An isoleucine lay at the heart of the site, on a strand of the target, with a proline, a tyrosine and a histidine nearby. The target was a cyclophilin-like domain-containing protein from the TACK group of archaea, and the binder was a nanobody.

Target sequence: MKTAKEGECIIEISTASQESFRIRLLRAVAPLTVSQIMRKLPLKSTVIIHEGKMYIPLDVDAKMDKTVKKAARGDVTYSTISKSMVIYMKDSEIQKPEIKLGQALDIDELSKMKSGTSIILRGECK

Starting nanobody: QVQLQESGGGLVQAGGSLRLSCAASGTIFFEIFMGWYRQAPGKERELVAGIFGGGLTFYADSVKSRFTISRDNAKNTVYLQMNSLKPEDTAVYYCAAIVSAPGPHLYWGQGTQVTVSS

The two are predicted to dock like this:
């Protein structure tokens, strides 16, 4: 049972064609990293798509939050090596540990995005 | 602003090799990502190889084991070593970079033609 203090943050990812997609970040899972991400928003970025992963560069000082070695489709992590938020479009093993952040709410629609697309991230937390 | 200059393209026979270079210059040199895309006539541009500032590399399945991306930080340059070239590799190759300031933006070079004859 989640406690009353467990918050979630919703990030809306929008494109120039006015498509939008949502991801959910969970403070209980990665409180320091989620806080730093939300403080940077709104943020313009771009996507890099390769081998079932979507990389969204963003410059945060990720700290000692819990890491994972596996990801399922729809999982959202942060990679200190790529300095990117990573959205998994297929189940994958993670070669270098990444910080689990949450889940994409629109993964099927997100999976259709093309590499190189410019995006804007906006969000808020409860 | 960031400027990208590609070099090293040309005509080569199948089975041959080429090495592409992409030199980045500008007021701010902090690179999040540098990579190579290619576009053949009538096809969509595709990511061929990339390298992040922290050293993570990746390759399209079609070029794995034949292409190697590398980086010379002192020269702010990335290279694409292309071995065992096939006619299917014929395309315009574009360098791309994402830098952190004033914010993540994908910058493109003008492209260099690679033609692989059979």
């Amino acid at each position: 049972m989640k406690t009353a203090k467990e918050g979630e943050c919703i990030i809306e990812i929008s494109t120039a064609s006015q498509e939008s997609f949502r991801i959910r970040l969970l403070r209980a899972v990665a409180p320091l990293t989620v806080s730093q991400i939300m403080r940077k928003l709104p943020l313009k970025s771009t996507v890099i798509i390769h081998e079932g992963k979507m990389y969204i560069p963003l410059d945060v000082d990720a700290k000692m939050d819990k890491t994972v070695k596996k990801a399922a489709r729809g999982d959202v992590t942060y990679s200190t090596i790529s300095k990117s938020m990573v959205i998994y479009m297929k189940d994958s093993e993670i070669q270098k540990p990444e910080i689990k952040l949450g889940q994409a709410l629109d993964i099927d629609e997100l999976s259709k995005m093309k590499s190189g697309t410019s995006i804007i991230l906006r969000g808020e937390c409860k | 602003q960031v400027q990208l200059q590609e070099s090293g393209g040309g005509l080569v026979q199948a089975g041959g090799s080429l090495r592409l270079s992409c030199a980045a210059s500008g007021t701010i040199f902090f690179e999040i990502f540098m990579g190579w895309y290619r576009q053949a006539p009538g096809k969509e541009r595709e990511l061929v190889a990339g390298i992040f500032g922290g050293g993570l590399t990746f390759y399209a399945d079609s070029v794995k084991s034949r292409f190697t991306i590398s980086r010379d930080n002192a020269k702010n340059t990335v290279y694409l070593q292309m071995n065992s070239l096939k006619p299917e590799d014929t395309a315009v190759y574009y360098c791309a970079a994402i830098v952190s300031a004033p914010g993540p933006h994908l910058y493109w070079g003008q492209g260099t033609q690679v033609t692989v004859s059979s």

Residues are numbered sequentially along each chain, not by an antibody scheme. All structures and binding changes here were predicted by computer, and none was measured in the lab.

That isoleucine, the target's I48, initially met the binder's F33, F52, F58 and I98. At the edges, the binder's E44 and K64 formed salt bridges with the target's K114 and E51. Each variant was made from the running best and compared with it.

The first variant was L106→S in CDR3, where the leucine had rested against the target's T46. The result was a large predicted gain, and it became the running best. The serine hydrogen-bonded to T46, suggesting that the threonine's hydroxyl suited a small polar partner. Elsewhere, the binder's Y37 and F58 reached the target's S115 and Y55, and its S100 bonded to the target's D59, so a resettled interface may have contributed.

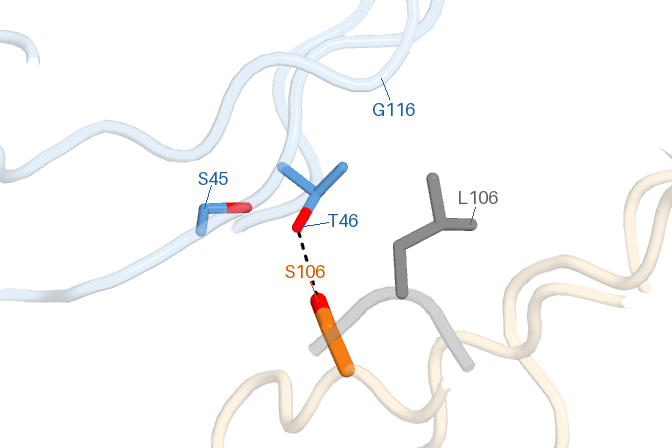
L106→S near the target's S45, T46 and G116, with the old side chain gray, the new one orange and target residues blue. In every panel, a dashed line is a polar contact in that particular model; only those that persist from model to model count as bonds in the text.

Next came G55→R+P104→I. The CDR2 glycine had made no lasting contact, while the CDR3 proline had lain against the target's L43, P57 and L58. The pair was computed to be favorable, and both were carried forward. I104 kept those partners and added S45, whereas R55 only grazed the target's I81. The binder's L56 also settled on I81, and its F58 left the target's Y55. Fuller coverage of a nonpolar patch by isoleucine was a plausible explanation, though neither replacement was tested alone.

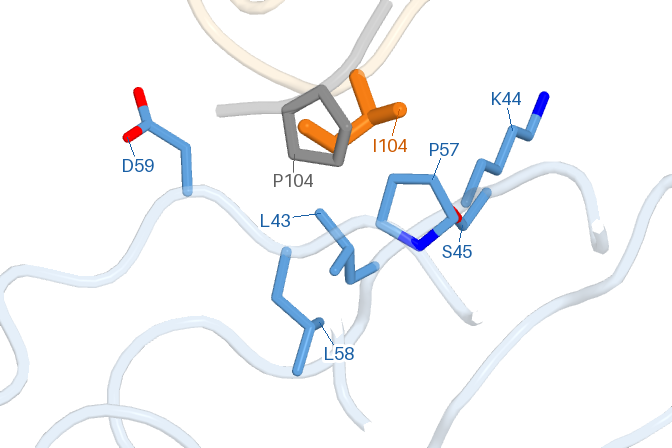
P104→I among the target's L43, S45, P57 and L58.

F33→V+F58→H replaced a phenylalanine in CDR1 and another in CDR2. Both had touched the target's I48, and F58 also its H50. This variant was predicted to destabilize the complex severely. No reliable binding arrangement emerged, so its contacts could not be read. Shrinking one side chain and making the other polar may have left I48 poorly covered.

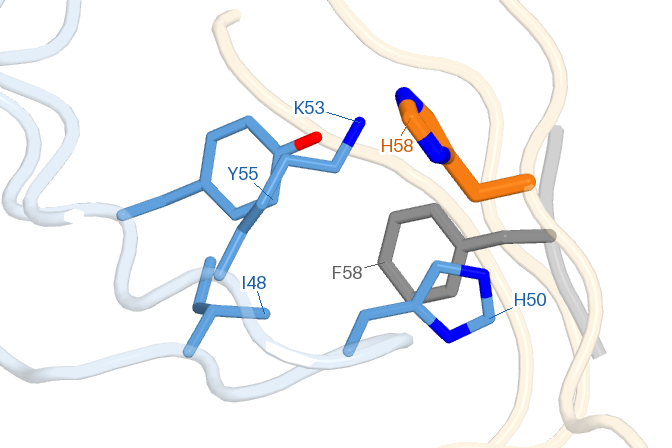
F58→H near the target's I48, H50 and Y55.

I32→L altered a CDR1 residue that had leaned on the target's P57. It was computed to be about neutral and was not kept. Leucine met the target's D59 and K83 instead. The binder's I104 also lost P57, while its F58 regained the target's Y55, and these shifts apparently balanced out.

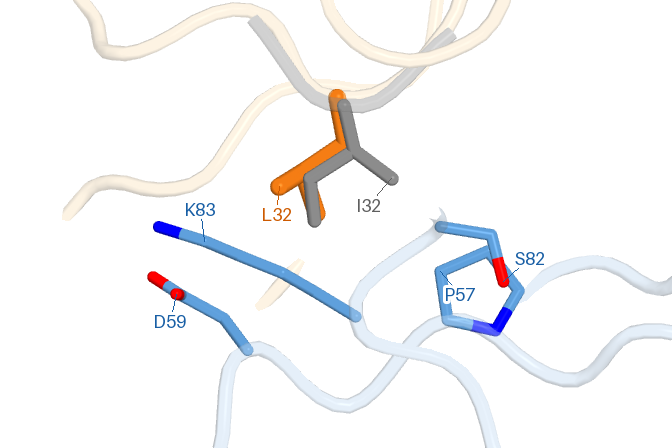
I32→L near the target's P57, D59 and K83.

In I32→N+S100→R, the isoleucine had touched the target's P57, and the CDR3 serine had hydrogen-bonded to its D59. A predicted loss followed, despite several new contacts. N32 stayed on P57 and bonded to the backbone of K83. R100 lay against D59, bonded to the backbone of the target's V60 and formed a salt bridge with its D61, but also approached the positive K83. That repulsion, or the cost of stripping water from polar groups, may have outweighed the additions.

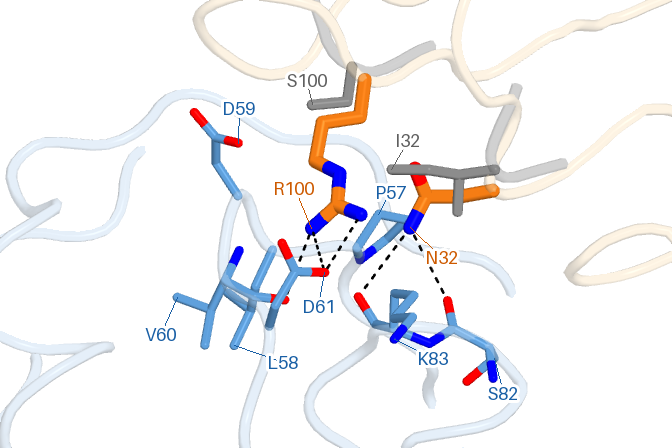
S100→R and I32→N near the target's P57, D59, V60, D61 and K83.

F58→L removed the binder ring that had spanned the target's I48 and H50. It was predicted to stabilize the complex and joined the running best. Leucine touched only H50, so added contact could not explain the result. Perhaps a more compact nonpolar side chain fitted more comfortably, with other binder residues still covering I48.

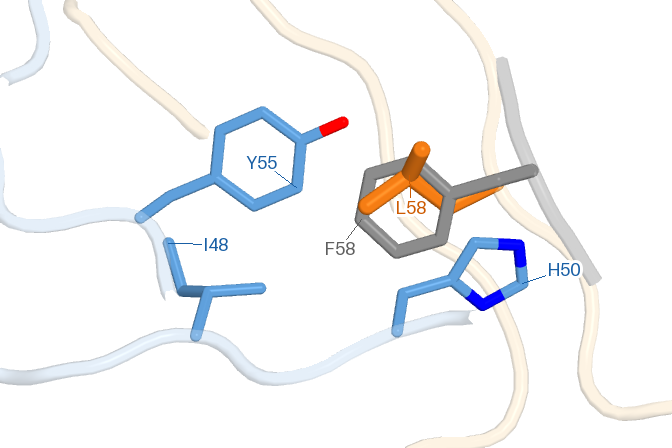
F58→L beside the target's I48, H50 and Y55.

R55→G+S106→G took away the binder's glancing contact with the target's I81 and the hydroxyl bonded to its T46. This was computed to be unfavorable. G55 had no stable partner, G106 scarcely reached T46, and the framework residues Y37 and R45 lost hydrogen bonds to the backbone of the target's G116. The missing serine bond was a likely cause, although two glycines could also have loosened the loops.

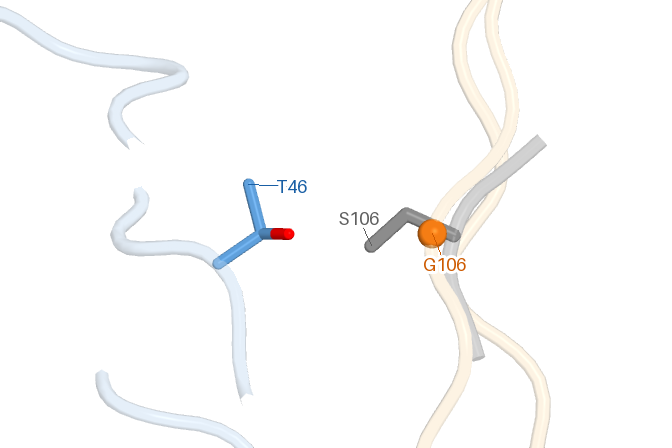
S106→G beside the target's T46.

I32→M+L58→F changed the binder residues resting on the target's P57 and H50, respectively. The outcome was a predicted loss. M32 spread across the target's P57, D59 and K83, and F58 across its I48, H50 and Y55. However, the binder's I104 lost the target's L58, and its R45 lost the bond to G116. Restoring phenylalanine reversed an earlier predicted gain and probably contributed, leaving methionine's effect uncertain.

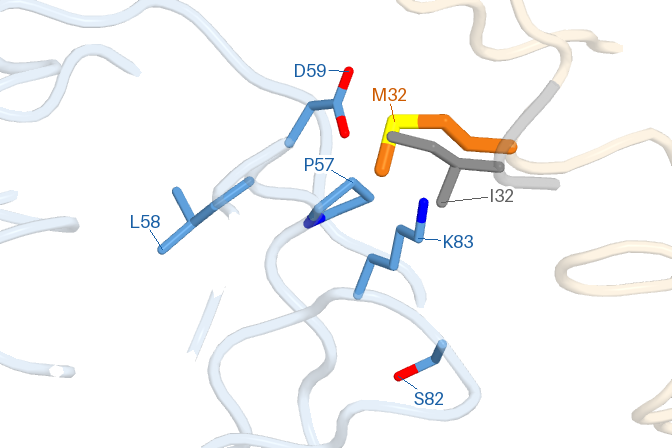
I32→M near the target's P57, D59 and K83.

E31→I replaced a CDR1 glutamate with no consistent target contact. Predicted binding was essentially unchanged, and the running best stood. Isoleucine found no partner either, which probably explained the tolerance. The bond from the binder's R45 to the target's G116 disappeared without evident cost.

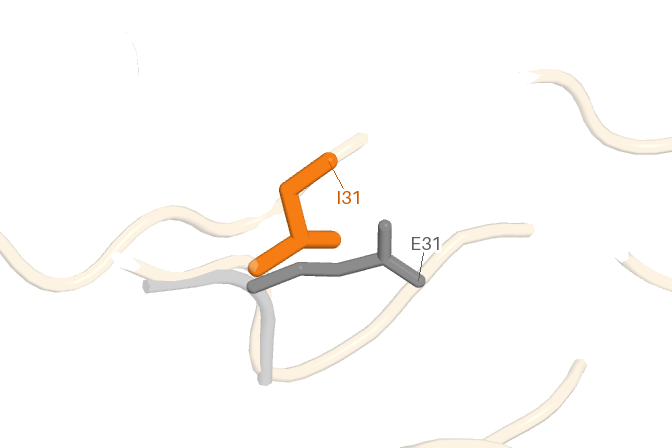
E31→I, with no target residue close enough to be drawn.

L56→F enlarged a CDR2 side chain that had rested on the target's I81. It brought neither a predicted gain nor a loss and was set aside. The ring kept I81 and added the target's Y55, suggesting that there was room for it but little reward.

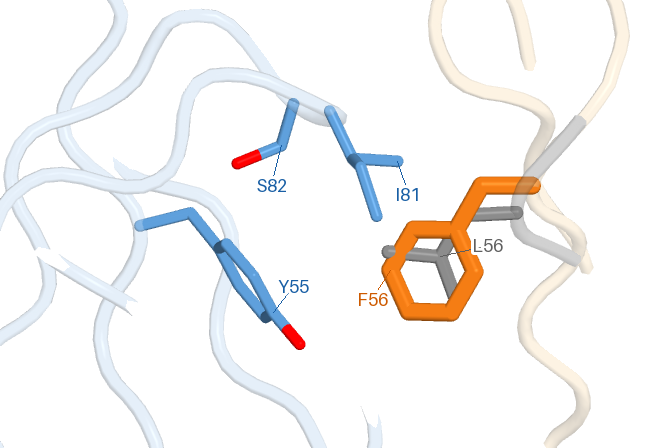
L56→F near the target's Y55, I81 and S82.

R55→K exchanged the binder arginine that had brushed the target's I81 for another positive residue. The replacement was computed to be neutral, so arginine stayed. Lysine made no persistent contact, and the binder's R45 again let go of G116. Arginine's light touch on I81 seemed to matter little.

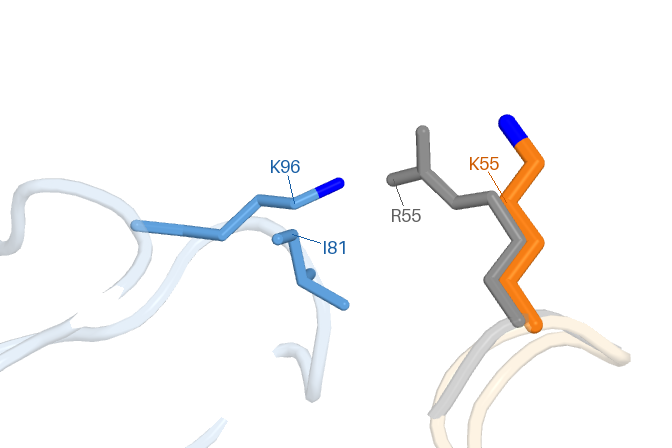
R55→K near the target's I81 and K96.

I32→L was then tried with leucine at binder position 58, again replacing the isoleucine on the target's P57. Once more, predicted binding hardly moved, and isoleucine was retained. Leucine shifted to the target's D59 and K83 as before, and the R45 bond to G116 lapsed. Either isomer appeared acceptable here.

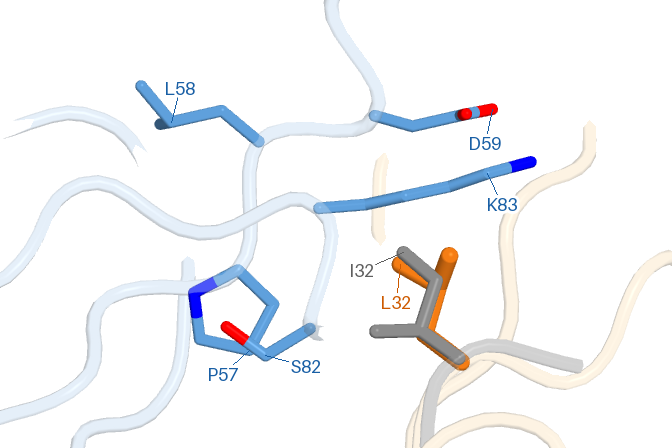
I32→L beside the target's P57, D59 and K83.

F30→Q+L58→H put polar side chains in place of a CDR1 ring on the target's K83 and the leucine on its H50. The predicted loss was large. Q30 only skimmed the target's D59 and K83. H58 touched and hydrogen-bonded to H50, while the binder's Y37 lost its bond to G116. The new bond probably could not repay the lost nonpolar surface, but the two replacements could not be separated.

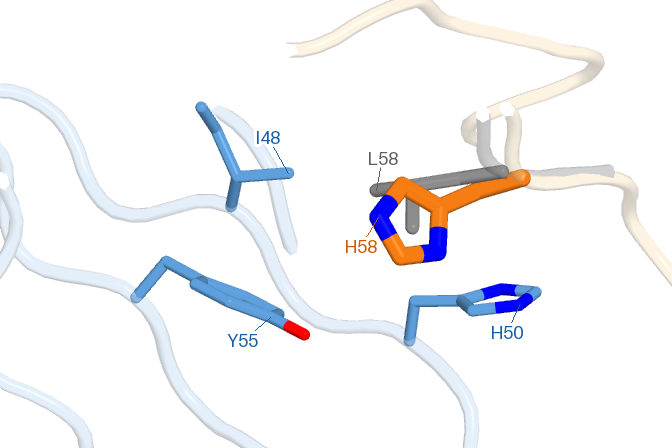
L58→H near the target's I48, H50 and Y55.

Y59→F removed the hydroxyl from a CDR2 tyrosine at the fringe of the target's H50. It made no appreciable predicted difference and was not adopted. Phenylalanine touched H50 just as lightly, so the hydroxyl was probably dispensable.

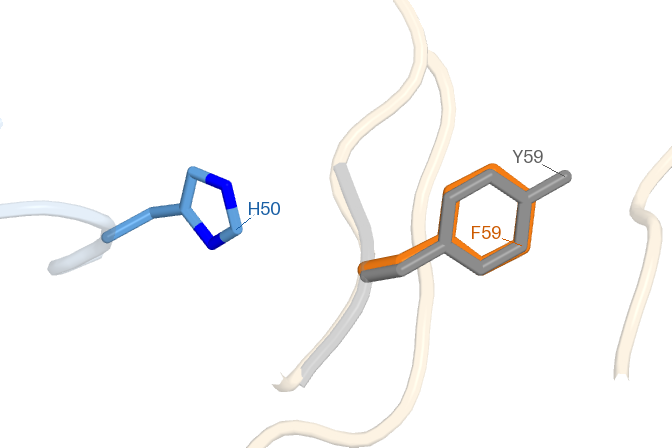
Y59→F near the target's H50.

F52→L+L58→T shrank two CDR2 residues. F52 had covered the target's I48, Y55 and S82, and L58 its H50. The pair was computed to be strongly unfavorable. L52 kept Y55 and S82 but lost I48, and T58 barely reached H50. The binder's L56 also left the target's I81, and its Y37 lost the bond to G116. Together, the smaller side chains likely left this face underfilled.

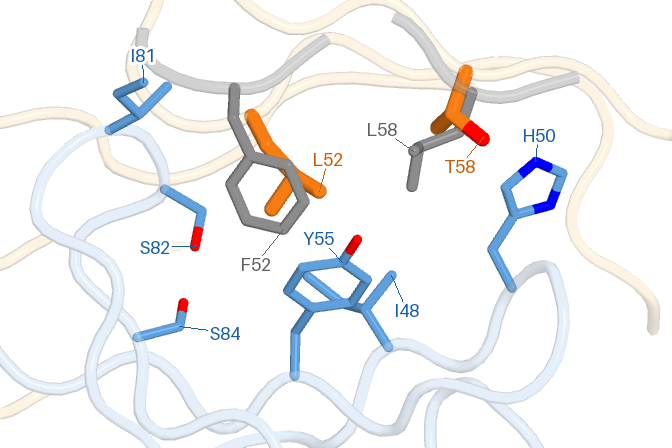
F52→L and L58→T near the target's I48, H50, Y55, I81 and S82.

The best design overall carried G55→R+F58→L+P104→I+L106→S, a large predicted gain over the start, with a confidently modelled interface.

Final nanobody: QVQLQESGGGLVQAGGSLRLSCAASGTIFFEIFMGWYRQAPGKERELVAGIFGGRLTLYADSVKSRFTISRDNAKNTVYLQMNSLKPEDTAVYYCAAIVSAPGIHSYWGQGTQVTVSS

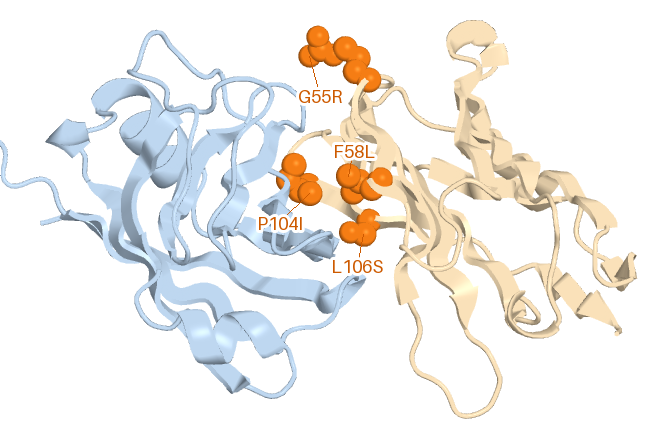
The whole final complex, with the target pale blue, the binder pale orange and side chains that differ from the start as orange spheres.

The predictions favored a nonpolar center, with the binder's F33, F52 and I98 covering the target's I48, and leucine rather than phenylalanine at binder position 58 against H50. The binder's I104 covered the target's L43, S45, P57 and L58, its F30 lay on K83, and position 32 accepted isoleucine or leucine. Around this center, the favored design used small hydroxyl side chains, S106 for the target's T46 and S100 for its D59. Its framework added Y37 at the target's S115 and G116 and kept both edge salt bridges.

Binder positions 31, 55, 56 and 59 tolerated the single replacements tried. The predictions disfavored arginine at 100 near the target's K83, glycine at 106, histidine or threonine at 58, and smaller or polar substitutes for F30, F33 and F52, although each of these warnings came from a paired replacement. Above all, they favored keeping the target's I48 and H50 snugly covered by nonpolar side chains over simply adding contacts.